User: The target is the bacterial small ribosomal subunit protein uS15.

Target sequence: MISKQEKKLLVKKYGKNEKDTGNAFVQVALLTHDIEKLKPHFQANPKDFHSRRGFLAKITQRKTLLAYLKKNDPETYLKCLEEFKLRK

Starting nanobody, numbered sequentially: QVQLVESGGGLVQSGDSLRLSCTASGRISDMLWIGWYRQAPGKRRELVADITQKGKLNYADSVKGRFTISRDNTKDTVYLQMNSLKPEDTAVYYCNALHLESLDEYWGKGTQVTVSS

Predicted structure:
Amino acid sequence: MISKQEKKLLVKKYGKNEKDTGNAFVQVALLTHDIEKLKPHFQANPKDFHSRRGFLAKITQRKTLLAYLKKNDPETYLKCLEEFKLRK
Amino acid sequence: QVQLVESGGGLVQSGDSLRLSCTASGRISDMLWIGWYRQAPGKRRELVADITQKGKLNYADSVKGRFTISRDNTKDTVYLQMNSLKPEDTAVYYCNALHLESLDEYWGKGTQVTVSS
């Protein structure tokens, strides 16, 4: 889905360094990239049912992580909403 | 918050036709997909048919040629025309949608379809 090189660039952009993969803000960024890359695919390709389950799982993973951040790190939560153009 | 309400289920005989309706409380043109799943007793829920935001149609192999999905965006309603019904089509049929922007998933409460031999 995301290439190794794309992942490294996103981790470097949003983390402390290119190895900062456990950072919650970085994880939201990676999920958001995957979700946005897949949206137009599913608008055009209805028969890819296997990939649809993976897409829904990424949406759920991001929602779960954002809910965790809202409760435990509200400043990072708000930064995620602003940076990634997300609604409440 | 979008609500999905199914109607049109019932008891019919093998070979009969039935038309299901799913009416949304929001705009169905804003859904990345909207359509129908079904779940028979003791089985996993399975996709039956859906329509993508751009109007692409999708059907499970088991219903191709017999079922037709359609929508009316002015009524925010999706239809499932079920022809040549078989006893194996007996299930609770659920309307399902995923919103394009919020990515919220919605499910109806389901409508029972029972096909007797």

Expert: All structures and outcomes here are computational predictions of the interface, not measurements.

User: What does Leu57→Ile/Asn58→His do to the nanobody?

Expert: It is predicted to be neutral, so the starting design remains the current lead. In CDR2, residue 57 only grazes target Pro46 either way. His58 still rests on Pro46, but lacks asparagine's hydrogen bond to that residue's backbone and its contacts with target Lys47 and Phe49. New contacts from binder Lys54 and Leu100 to target Gln43 may compensate.

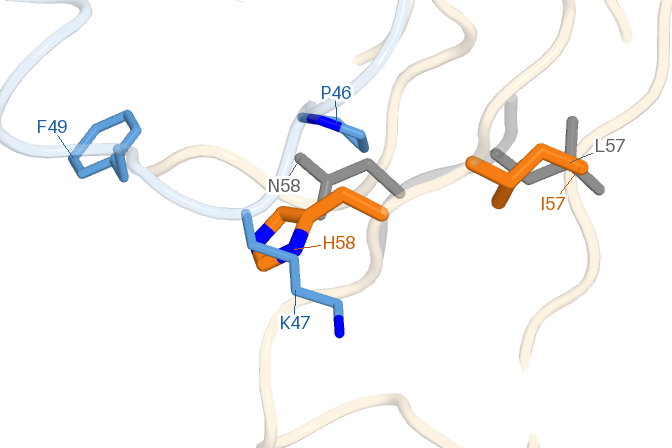
Leu57→Ile/Asn58→His beside target Pro46, Lys47 and Phe49, with old side chains gray, new ones orange and target residues blue. In every panel, a dashed line is a polar contact in that particular model; a bond that most other predictions lack is treated as absent in the text.

User: And Leu98→Glu/Ser102→Glu in CDR3?

Expert: This mutant ranks far worse, and the model cannot place it reliably. Binder Leu98 lies against target Phe55 and Leu56, while Ser102 hardly reaches target Lys63. Putting a charge on that hydrophobic patch is a plausible cause, though the mutations are not separated.

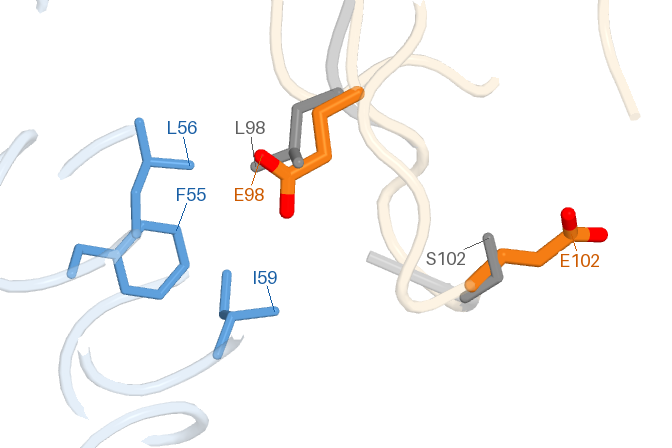
Leu98→Glu/Ser102→Glu overlaid on the earlier pose, near target Phe55, Leu56 and Ile59.

User: What about Thr52→Tyr/Leu98→Gly?

Expert: By the model, it is much less likely to bind, and its docking is uncertain. Binder Thr52 fits against target Gln43 and Pro46, hydrogen-bonding to the Gln43 backbone. Tyrosine may be too bulky there, while glycine removes the side chain covering target Phe55 and Leu56.

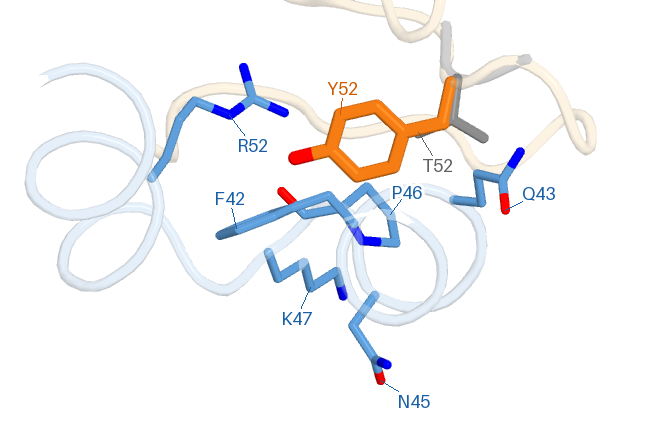
Thr52→Tyr overlaid on the earlier pose, near target Phe42, Gln43, Pro46 and Arg52.

User: How does Met31→Phe/Leu100→Ser fare?

Expert: It ranks about level with the current lead and is not kept. CDR1 residue 31 has no consistent target contact in either form. Binder residue 100 bonds to target Lys39 through its own backbone, which may explain why serine serves as well. Binder Thr52 loses its packing against target Gln43.

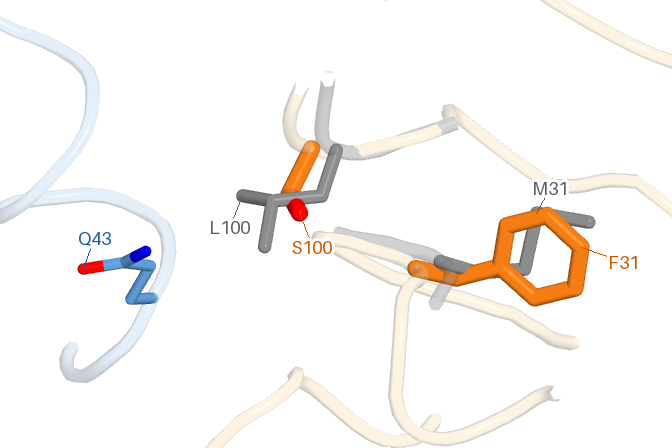
Met31→Phe/Leu100→Ser, shown with target Gln43.

User: What happens with Asp50→Thr/Asn58→His?

Expert: The pair is predicted to be beneficial, and this mutant becomes the current lead. Binder Asp50 forms a salt bridge with target Arg52, whereas threonine, with its hydroxyl and methyl, both hydrogen-bonds and packs against it. His58 touches target Pro46 and Lys47, giving up the backbone bond and the Phe49 contact.

Target Gln43 loses a hydrogen bond to binder Gln53 but gains contacts with binder Lys54 and Leu100, and binder Glu105 reaches target Leu56. Since His58 also appears in a neutral pair, Thr50 may contribute, but it is never tested alone.

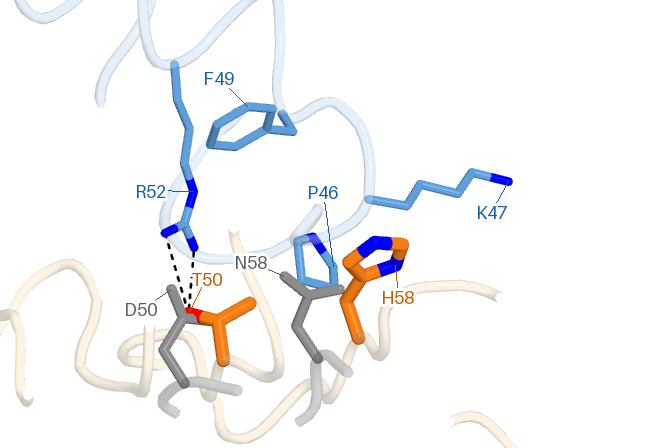
Asp50→Thr/Asn58→His beside target Pro46, Lys47, Phe49 and Arg52.

User: From there, what does Thr52→Gln/Lys56→Arg do?

Expert: It ranks far worse. The longer Gln52 only skims the target and loses threonine's bond to the backbone of target Gln43. Binder Arg56 bonds to that backbone instead, but loses lysine's contact with target Ala44. Binder Leu32, Thr50 and Lys54 also shed contacts, suggesting a looser fit around CDR2.

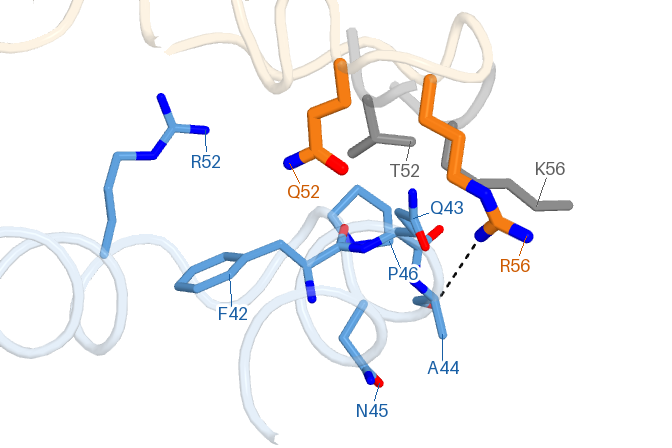
Thr52→Gln/Lys56→Arg with target Phe42 through Pro46 and Arg52.

User: And Trp33→Glu/His58→Trp?

Expert: The prediction is strongly deleterious, with no dependable binding geometry. Trp33 in CDR1 spans target Phe42, Arg52, Phe55 and Leu56. Glutamate could in principle pair with the arginine, but cannot supply a broad ring for the hydrophobic residues. Tryptophan at 58 may also crowd target Pro46 and Lys47.

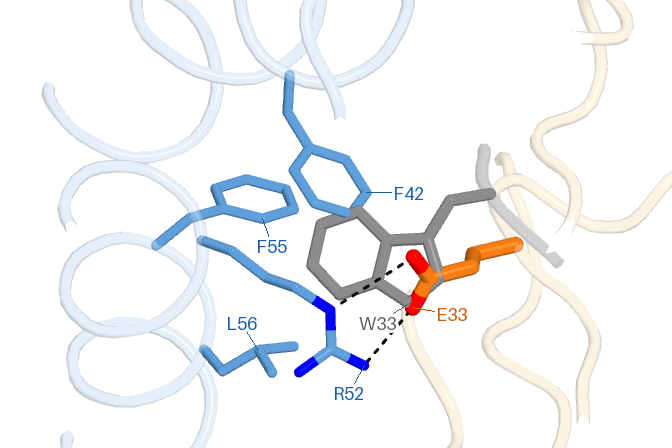
Trp33→Glu among target Phe42, Arg52, Phe55 and Leu56.

User: What about Leu57→Ile/His99→Asp?

Expert: This mutant ranks better, and both mutations carry forward. Binder Ile57 still only brushes target Pro46, and residue 99 has no stable contact before or after, so their contacts do not explain the gain. Elsewhere, binder Gln53 and Leu103 gain hydrogen bonds to target Gln43 and Lys63 respectively, while Leu100 loses its bond to target Lys39.

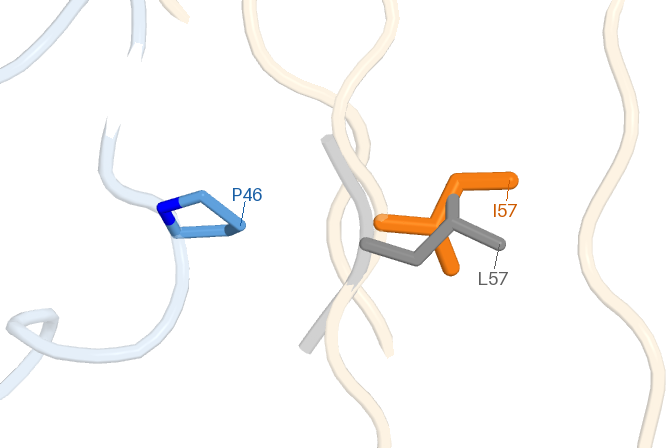
Leu57→Ile next to target Pro46.

User: How does Leu32→Ile/Lys54→Pro compare?

Expert: It is more likely to bind, by the model, and becomes the current lead. Binder Ile32 stays against target Phe42 and Phe55 but leaves Gln43. Pro54 still touches target Gln43, although the hydrogen bonds from binder residues 53 and 54 disappear. Proline may stiffen CDR2 in a useful shape, but the contacts alone do not account for the improvement.

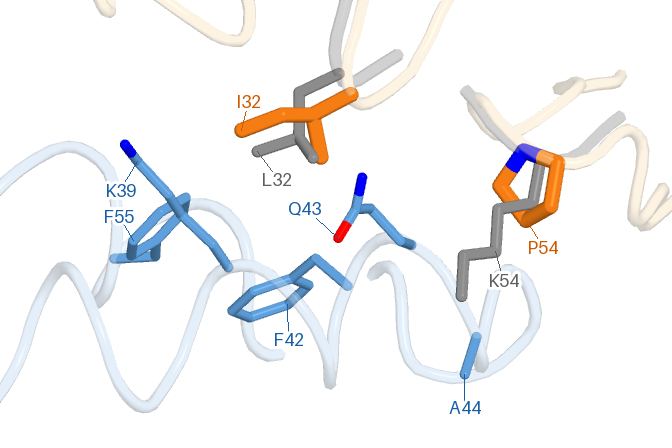
Leu32→Ile/Lys54→Pro near target Phe42, Gln43 and Phe55.

User: What does Leu98→Tyr/Leu103→Met do?

Expert: It ranks far worse, and its placement is unreliable. In the current lead, Leu98 covers target Phe55, Leu56 and Ile59, while Leu103 lies on target Lys39 and Ile59. A larger, hydroxyl-tipped ring may not fit, and flexible methionine may pack less well.

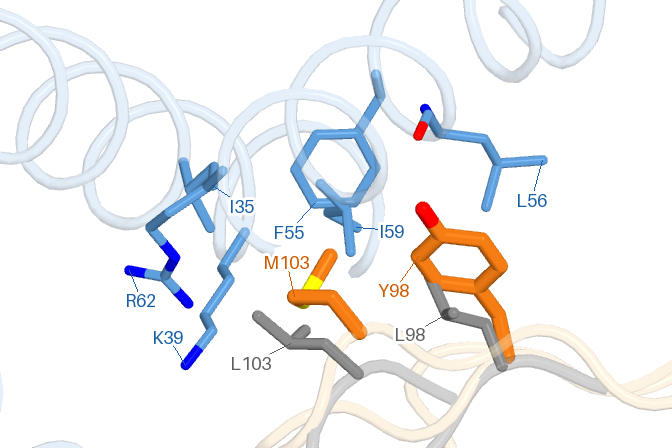
Leu98→Tyr/Leu103→Met overlaid on the earlier pose, near target Lys39, Phe55, Leu56 and Ile59.

User: And Thr52→Ser/Glu105→Asp?

Expert: Together they are predicted to be strongly deleterious, leaving no trustworthy pose. Each removes just one carbon. Serine keeps the hydroxyl but lacks the methyl that may seat Thr52 against target Gln43 and Pro46, and aspartate may fall short of target Leu56, which binder Glu105 touches.

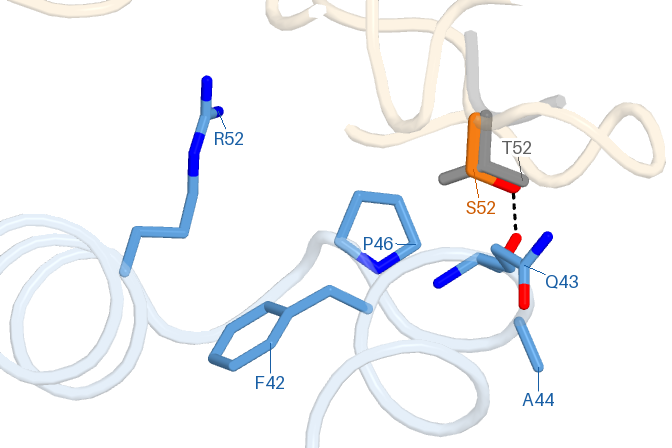
Thr52→Ser near target Phe42, Gln43, Ala44, Pro46 and Arg52.

User: What happens with Trp33→Gly/Leu100→Arg?

Expert: The model finds binding much less likely and settles on no clear arrangement. Glycine removes the ring bridging target Phe42, Arg52, Phe55 and Leu56, probably leaving a cavity. Arginine also brings a positive charge to where binder Leu100 meets target Lys39, so repulsion may contribute.

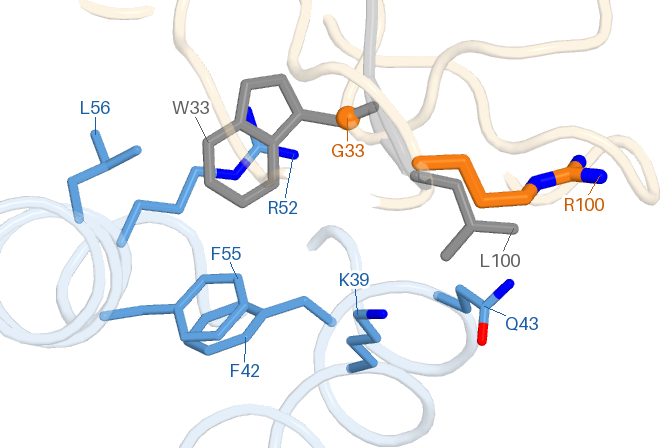
Trp33→Gly/Leu100→Arg overlaid on the earlier pose, near target Lys39, Phe42, Arg52 and Phe55.

User: How about Ile32→Phe/Thr52→Val?

Expert: This mutant ranks far worse. Binder Phe32 touches more of the target, adding Lys39 and Gln43, but binder Thr50, Pro54 and Lys56 all lose packing. Valine keeps threonine's shape and packing but cannot make its bond to the backbone of target Gln43. The missing hydroxyl, displacement by the ring, or both could be responsible.

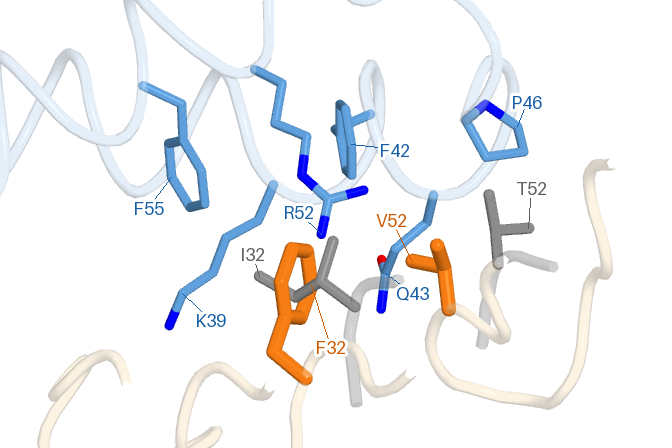
Ile32→Phe/Thr52→Val near target Lys39, Phe42, Gln43, Pro46 and Phe55.

User: And Leu98→Ile/Ser102→Asn?

Expert: The predicted effect is strongly deleterious. Binder Ile98 only grazes target Phe55, Leu56 and Ile59, and residue 102 trades a faint contact with target Lys63 for one with Arg87. Isoleucine branches nearer the backbone than leucine, so this patch seems to need a particular shape as well as hydrophobicity.

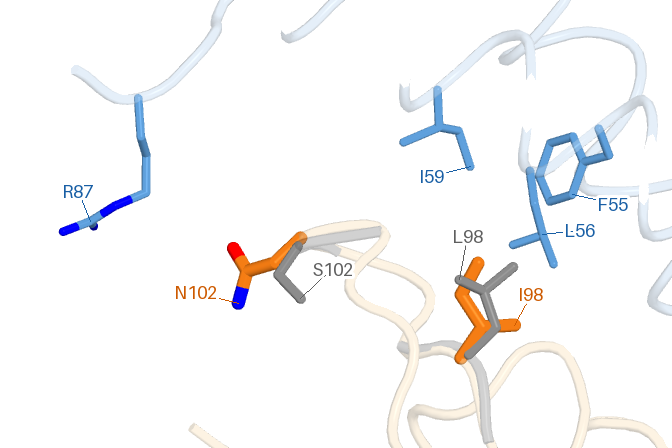
Leu98→Ile/Ser102→Asn with target Phe55, Leu56, Ile59 and Arg87.

User: What does Thr50→Arg/Pro54→Arg do?

Expert: It ranks far worse, with no convincing docked structure. Binder Thr50 sits against target Arg52, so arginine there would probably crowd a like charge. Replacing Pro54, which touches target Gln43, may also loosen the loop.

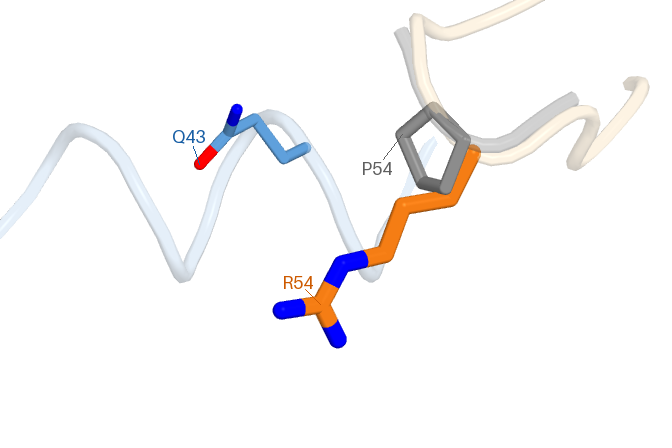
Pro54→Arg overlaid on the earlier pose, beside target Gln43.

User: What about Ile32→Leu/His58→Asn?

Expert: It is less likely to bind, by the model, so the current lead stays. Both mutations restore starting residues. Binder Leu32 regains target Gln43, and Asn58 regains its bond to the backbone of target Pro46 but loses the Phe49 contact that histidine makes in the current lead. An added hydrogen bond does not guarantee a better rank.

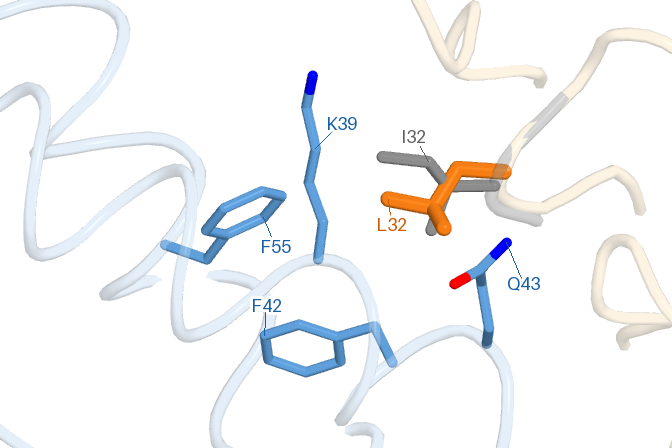
Ile32→Leu near target Lys39, Phe42, Gln43 and Phe55.

User: Which design ranks best overall, and what does this target want?

Expert: The best carries Leu32→Ile/Asp50→Thr/Lys54→Pro/Leu57→Ile/Asn58→His/His99→Asp. It ranks far better than the start, with a confidently predicted interface.

Final sequence: QVQLVESGGGLVQSGDSLRLSCTASGRISDMIWIGWYRQAPGKRRELVATITQPGKIHYADSVKGRFTISRDNTKDTVYLQMNSLKPEDTAVYYCNALDLESLDEYWGKGTQVTVSS

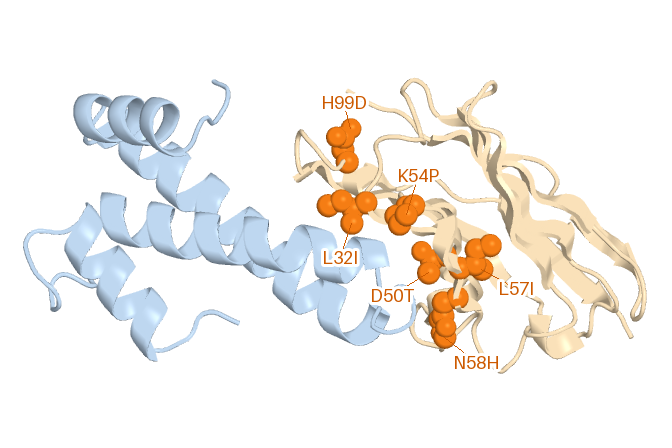
The final complex, with the target pale blue, the binder pale orange and side chains that differ from the start as orange spheres.

The predictions favor closely fitted hydrophobic cover for target Phe42, Phe55, Leu56 and Ile59: a broad tryptophan ring at binder position 33, leucine at 98 and a medium aliphatic side chain at 32. In CDR2 they favor compact threonines that both pack and hydrogen-bond, at 50 against target Arg52 and at 52 against target Gln43, accompanied by binder Pro54 and His58. Along CDR3, the best design keeps Leu100 and Leu103 against target Lys39, Glu105 against target Leu56, and a salt bridge from Asp104 to target Lys63.

Because the mutations come in pairs, individual preferences remain inferences. The predictions argue against removing the ring at binder position 33, enlarging 32, or placing arginine beside target Arg52 or Lys39. Above all, every mutant that replaces binder Thr52 or Leu98 ranks far worse, even when the replacement is a close chemical relative.